# Editing a minibinder against a peptidase M48 domain-containing protein

The target was a peptidase M48 domain-containing protein from Pseudomonadota.

Target sequence: MKYLILIILLTLNLNAKAESVPEIADPKLNDVALAIYVEGEIVILYNPNFCNMLGPLVCKFFLAHEYGHINLGHVLTGTYSAQTDLEADCWAVKNAPLLHVQAAHQHFLKDGFMGNWPHGTGVKRAERMSYCSAF

Starting binder sequence: MVLIYVAYNFNDEKSKEKALEKLEEIKEELKDYKDIRVYFFGKDPEKEDYVQIYAFDEDGNLIAEYKN

Predicted structure:
Amino acid sequence: MKYLILIILLTLNLNAKAESVPEIADPKLNDVALAIYVEGEIVILYNPNFCNMLGPLVCKFFLAHEYGHINLGHVLTGTYSAQTDLEADCWAVKNAPLLHVQAAHQHFLKDGFMGNWPHGTGVKRAERMSYCSAF
Amino acid sequence: MVLIYVAYNFNDEKSKEKALEKLEEIKEELKDYKDIRVYFFGKDPEKEDYVQIYAFDEDGNLIAEYKN
Repeated sequence: MKYLILIILLTLNLNAKAESVPEIADPKLNDVALAIYVEGEIVILYNPNFCNMLGPLVCKFFLAHEYGHINLGHVLTGTYSAQTDLEADCWAVKNAPLLHVQAAHQHFLKDGFMGNWPHGTGVKRAERMSYCSAF
Repeated sequence: MVLIYVAYNFNDEKSKEKALEKLEEIKEELKDYKDIRVYFFGKDPEKEDYVQIYAFDEDGNLIAEYKN
């Protein structure tokens, strides 16, 4: 009976999307947000100043991108590339509220041809958000 | 100009059919605007026939919506 209860609890955890992890403000972070593995836990660091500049909806999309890395296993495997960044964006598109997705899409369109690796240009990033059906 | 954001489950034909139906209703509602752009986003909800649509004017104001 006791290991039947354990199986039920493990099954419930495996079937759910990851619960929220600790989100820790780091005003010195050189990114909007970053999922990291620290002392046996996954946490998300975020820069509160960059989030304030982006506004709450766009900031929430950047957090959802980090949850994409967490849920797709990129943090624990250390696999970061243009492909895993695309997968994290598409995870965020599929799982974040549409208003957050809309705000981020408009933000990236206004960013135009500016951007950084591995995300690509703002226009290119906005375009690929519409093609996330491949995942 | 109007920007229409449509979310549906790309793996659910009922979701797609309802999304296109409601999109056409909203486009008719907004037919007096000069230009309409539509963006489609796939979502993976628990709900069957899931649809959300938001329409925005040039200033970012929400001017039409549908969600089930």

All structures and binding effects described here were predicted by computation, and none is an experimental result.

## Design 1: Tyr54→Thr

Tyr54→Thr, in the binder's third strand, was predicted to be deleterious relative to the starting design. The tyrosine had rested against target Leu98 and Leu99, and with threonine the binder could not be placed reliably. A short, partly polar side chain probably could not cover these leucines as the aromatic ring had. The starting sequence remained the working design.

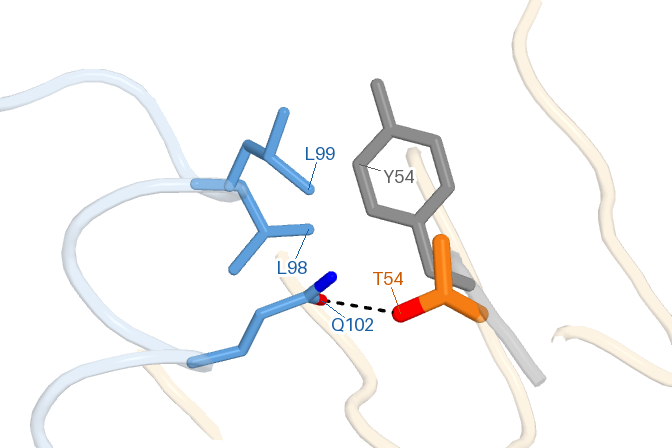
Binder Tyr54→Thr near target Leu98, Leu99 and Gln102, with the old side chain gray, the new one orange and target residues blue. Throughout, dashed lines are the polar contacts of just the one model drawn; some don't hold up in repeat predictions, and the text doesn't count them.

## Design 2: Phe41→Asp

With Phe41→Asp in its second strand, the binder was predicted to bind more weakly. The phenylalanine had lain against a largely nonpolar patch formed by target Val93, Val101, His105, Met129 and Ser130. Aspartate left the bound arrangement uncertain, plausibly because it offered less packing surface and put a charge where shedding water would be costly. The edit was dropped.

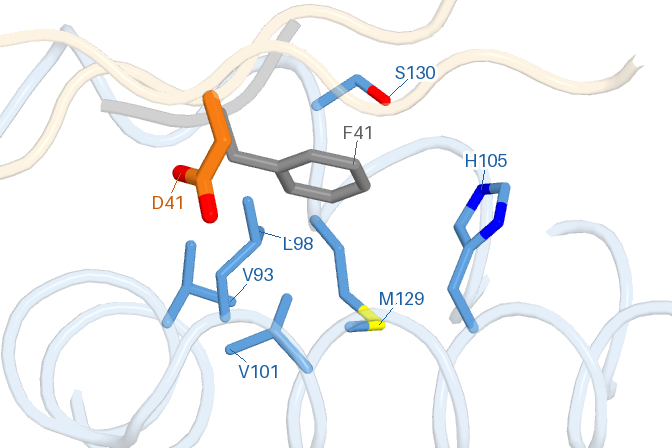
Binder Phe41→Asp, overlaid on the earlier design's pose, with target Val93, Leu98, Val101, His105, Met129 and Ser130.

## Design 3: Lys43→Pro

Lys43→Pro, further along the second strand, was predicted to be strongly deleterious. The lysine had hydrogen-bonded to the backbone of target Val93 and Ala96 while lying against Lys94 and Leu98. No dependable complex emerged with proline, which cannot donate hydrogen bonds and may also have distorted the strand. The working design kept Lys43.

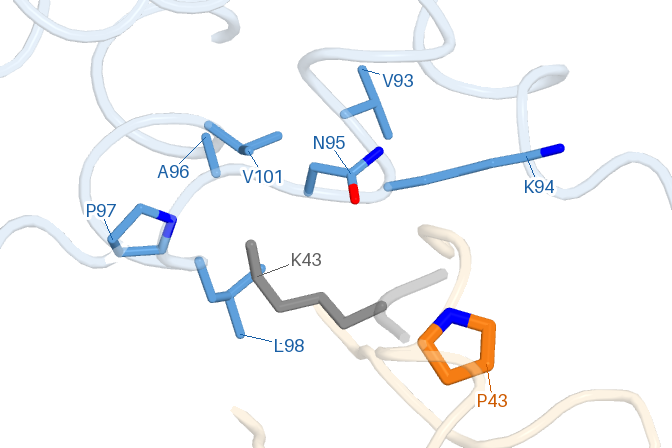
Binder Lys43→Pro beside target Val93 through Leu98 and Val101.

## Design 4: Phe56→Leu

The design carrying Phe56→Leu was predicted to bind much more weakly. From the binder's third strand, the phenylalanine had leaned on target Gln102, whereas the leucine variant had no well-defined position on the target. Hydrophobicity alone was apparently insufficient, and a broad, flat ring may have fitted the glutamine better than a branched chain. Phe56 stayed.

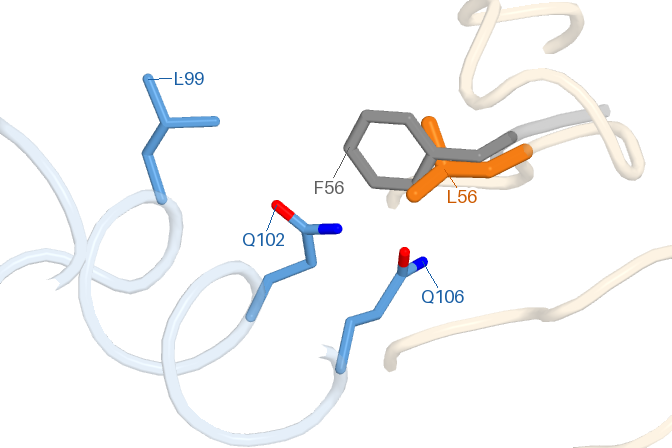
Binder Phe56→Leu with target Leu99, Gln102 and Gln106.

## Design 5: Leu3→Gln

Leu3→Gln, in the binder's first strand, was predicted to be beneficial. Leucine had only grazed target Gln106, but glutamine formed a hydrogen bond with it. Side-chain amides can both donate and accept hydrogen bonds, so the gain probably came from giving a polar target residue a matching partner. This became the working design.

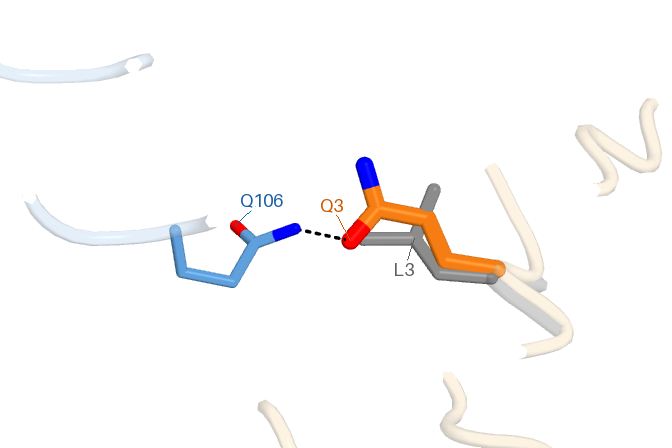
Binder Leu3→Gln next to target Gln106.

## Design 6: Lys43→Phe

Added to the Gln3 working design, Lys43→Phe was predicted to be highly deleterious. It removed the amino group that had bonded to the backbone of target Val93 and Ala96, and the resulting complex was too uncertain to interpret. A ring could in principle replace lysine's packing against target Lys94 and Leu98, but it could not satisfy backbone carbonyls. The edit was discarded.

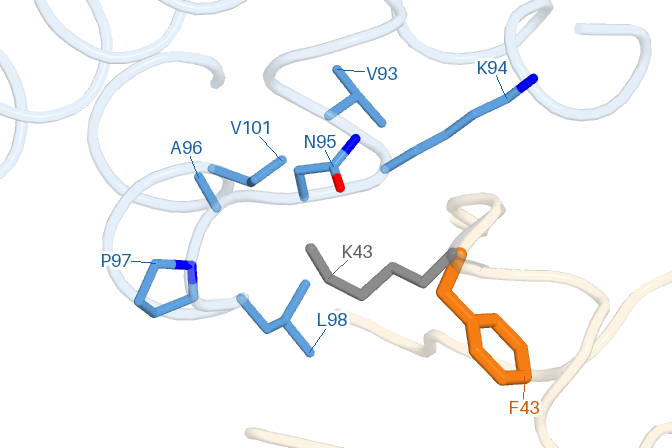
Binder Lys43→Phe alongside target Val93 through Leu98 and Val101.

## Design 7: Tyr39→Met

After Tyr39→Met in the second strand, the binder was predicted to bind far more weakly. Tyrosine had packed against target His105, and no convincing binding mode was found with methionine. A flexible side chain may have been a poor substitute for a rigid aromatic surface beside the histidine ring. The working design retained Tyr39.

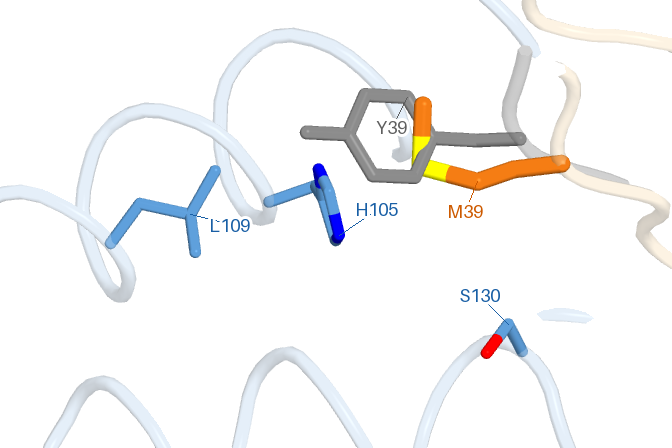
Binder Tyr39→Met with target His105, Leu109 and Ser130.

## Design 8: Phe10→His

The loop edit Phe10→His was predicted to be roughly neutral. Phe10 had touched target Ser133 in the starting complex but had no consistent partner in the working design. Histidine packed against Ser133, and binder Asp44 gained a backbone-to-backbone hydrogen bond with target Lys94. Meanwhile, binder Lys43 and Gln52 lost contact with target Leu98. These gains and losses may have cancelled, and the edit was not carried forward.

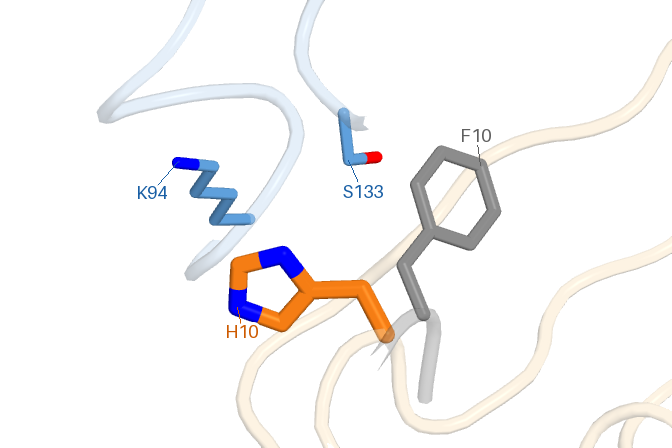
Binder Phe10→His near target Lys94 and Ser133, with the old binder overlaid on the new pose.

## Design 9: Gln3→Ile

Gln3→Ile was predicted to be strongly deleterious. It took away the first-strand amide that had hydrogen-bonded to target Gln106, and the binder's placement became unreliable. Both leucine and isoleucine had now fared worse than glutamine here, suggesting a preference for a polar partner. Isoleucine's branching close to the backbone may have added a problem of shape. Gln3 was kept.

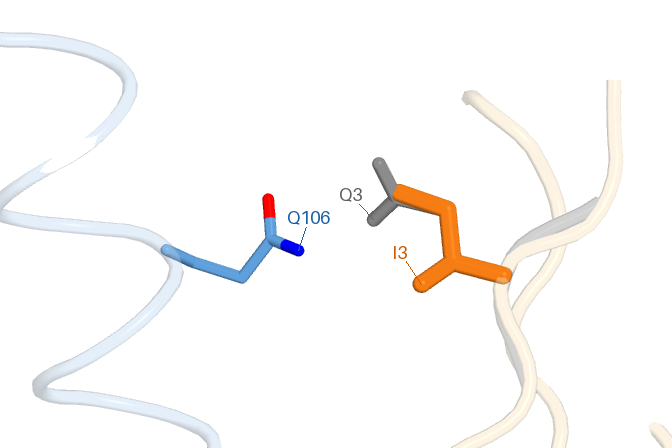
Binder Gln3→Ile beside target Gln106.

## Design 10: Ala7→Val

With Ala7→Val in the first strand, the design was predicted to bind much more weakly. Alanine's methyl group had sat against target Leu98, while valine yielded no trustworthy complex. Valine usually suits both strands and nonpolar neighbours, so the likeliest explanation was a lack of room near the leucine. The working design was unchanged.

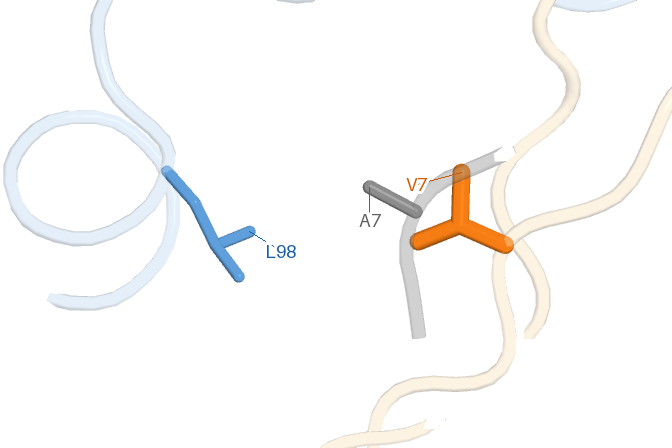
Binder Ala7→Val with target Leu98.

## Design 11: Lys43→Asn

Lys43→Asn was predicted to be severely deleterious. Lysine's bonds to the backbone of target Val93 and Ala96, and its packing against Lys94 and Leu98, gave way to an unresolved interface. Asparagine can donate hydrogen bonds but is shorter and uncharged. Together with proline and phenylalanine, it suggested that this site favored a long side chain ending in a positively charged donor. Lys43 remained.

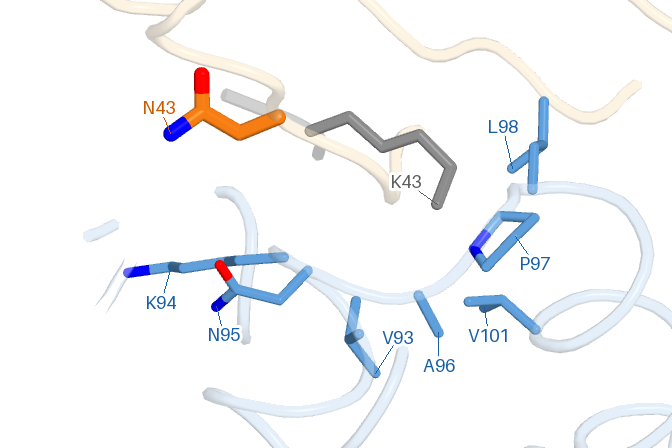
Binder Lys43→Asn near target Val93 through Leu98 and Val101.

## Design 12: Phe10→Gln

The binder with Phe10→Gln was predicted to bind more tightly. Where phenylalanine had made no lasting contact from the loop, glutamine packed against target Lys94 and hydrogen-bonded to Ser133. Elsewhere, binder Tyr8 gained a hydrogen bond to the backbone of target Ala134, and binder Tyr8 and Leu20 met target Phe135, although binder Gln52 left target Leu98.

Histidine had only packed against Ser133, so glutamine's hydrogen bond may have helped settle this target loop against the binder. The working design now carried Leu3→Gln + Phe10→Gln.

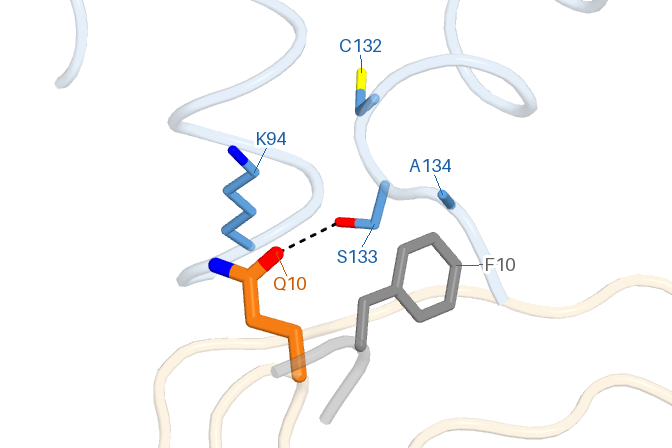
Binder Phe10→Gln with target Lys94, Cys132, Ser133 and Ala134.

## Design 13: Tyr5→Phe

Tyr5→Phe, in the first strand, was predicted to be highly deleterious. The tyrosine had packed against target Gln102 and His105 and hydrogen-bonded to His105 and Gln106. Phenylalanine lacks only the hydroxyl, yet the variant could not be positioned with any certainty. This pointed to the hydroxyl's hydrogen bonds as an important anchor, and Tyr5 was retained.

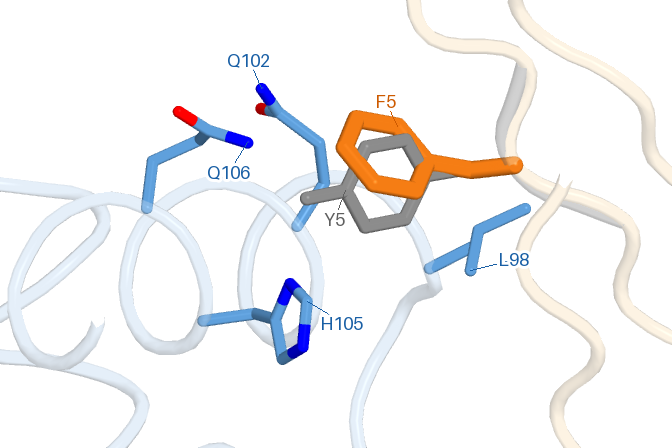
Binder Tyr5→Phe, superimposed on the earlier design's pose, with target Leu98, Gln102, His105 and Gln106.

## Design 14: Ala7→Gly

Ala7→Gly was predicted to be beneficial. Glycine only brushed target Leu98, against which alanine had packed. Binder Phe41 gained contact with that leucine as binder Lys43 lost it, and binder Tyr5 gained packing against target Gln106. The order of glycine over alanine over valine suggested that less bulk let the surrounding residues fit more closely, despite glycine's usual cost in a strand. The edit joined Gln3 and Gln10 in the working design.

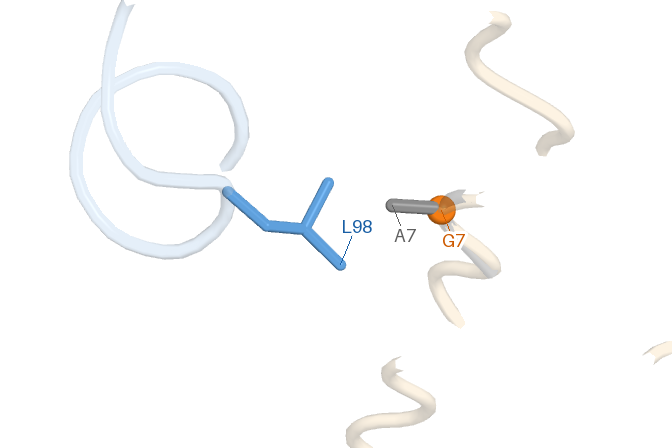
Binder Ala7→Gly next to target Leu98.

## Design 15: Tyr50→Ile

The design with Tyr50→Ile, in a binder loop, was predicted to bind more weakly. Tyrosine had made only glancing contact with target Leu98, and isoleucine found no regular partner. Binder Gly42 gained a backbone hydrogen bond to target Ser133, but binder Gln10 lost its bond to that serine. Binder Lys16 and Lys43 also parted from target Phe135 and Lys94, respectively. The local contacts did not explain the outcome, which may have reflected these indirect shifts. Tyr50 stayed.

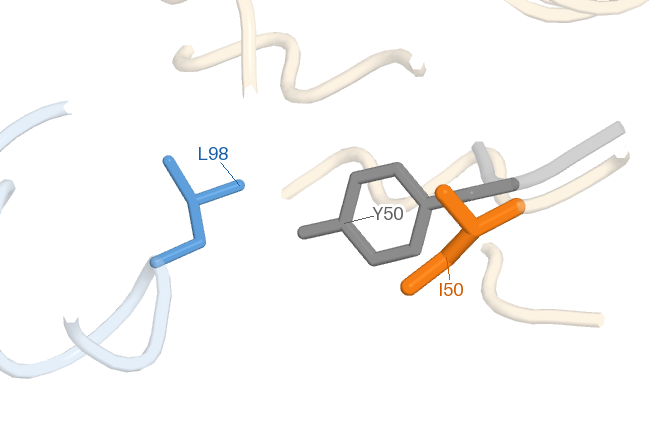
Binder Tyr50→Ile with target Leu98.

## Design 16: Lys16→Trp

Lys16→Trp, in the binder's first helix, was predicted to be deleterious. Lysine had lain against target Phe135, whereas tryptophan held no persistent contact with the target. Binder Tyr8 lost both its bond to the backbone of target Ala134 and its packing against Phe135, and binder Gln10 lost its bond to target Ser133. The bulky indole may have dislodged the end of the target chain. The edit was not kept.

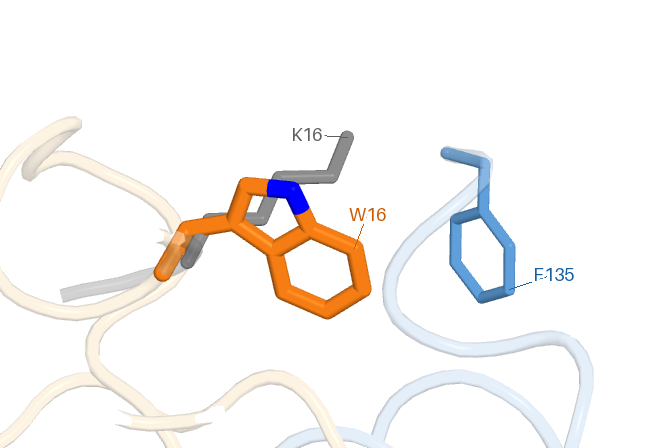
Binder Lys16→Trp beside target Phe135.

## Final design: Leu3→Gln + Ala7→Gly + Phe10→Gln

Design 14 was the best overall. It was predicted to bind much more tightly than the starting binder, and its interface was modelled with confidence.

Final binder sequence: MVQIYVGYNQNDEKSKEKALEKLEEIKEELKDYKDIRVYFFGKDPEKEDYVQIYAFDEDGNLIAEYKN

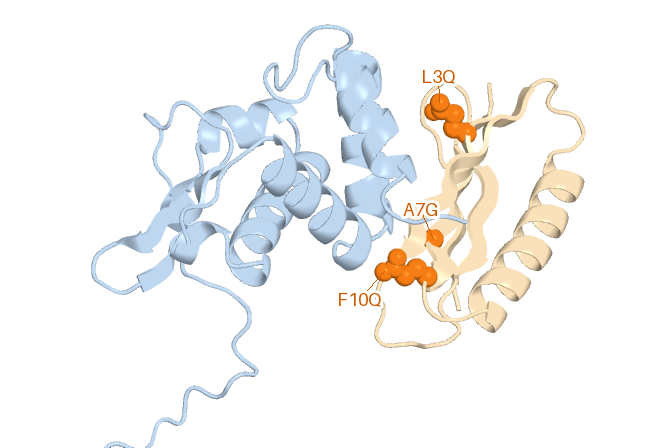
The whole final complex, with the target pale blue, the binder pale orange and the changes Leu3→Gln + Ala7→Gly + Phe10→Gln as orange spheres.

## What the predictions favored for this target

Against the target's helices, the predictions favored aromatic binder residues: Phe41 on the patch around Val93, Val101 and Met129, Tyr39 on His105, Tyr54 on Leu98 and Leu99, and Phe56 on Gln102. Only one replacement was tried at each, but none matched the ring. At binder position 7, beside target Leu98, glycine fared best, probably by leaving room.

Polar target groups appeared to need well-placed partners. Binder Tyr5 supplied a hydroxyl for His105 and Gln106, binder Gln3 an amide for Gln106, and binder Lys43 a long, charged donor for the backbone of Val93 and Ala96. At the target's terminal loop, the favored arrangement had binder Gln10 bonding to Ser133 and binder Tyr8 to the Ala134 backbone, with binder Tyr8, Lys16, Leu20 and Phe40 packed against target Phe135. Of these, Tyr8, Leu20 and Phe40 were never edited, so their importance remained untested.

In the binder, the predictions argued against replacing the helix-facing aromatics, removing the Tyr5 hydroxyl, substituting Lys43, making position 3 nonpolar, or adding bulk at positions 7 and 16. They also favored keeping Tyr50, despite its marginal contact with the target.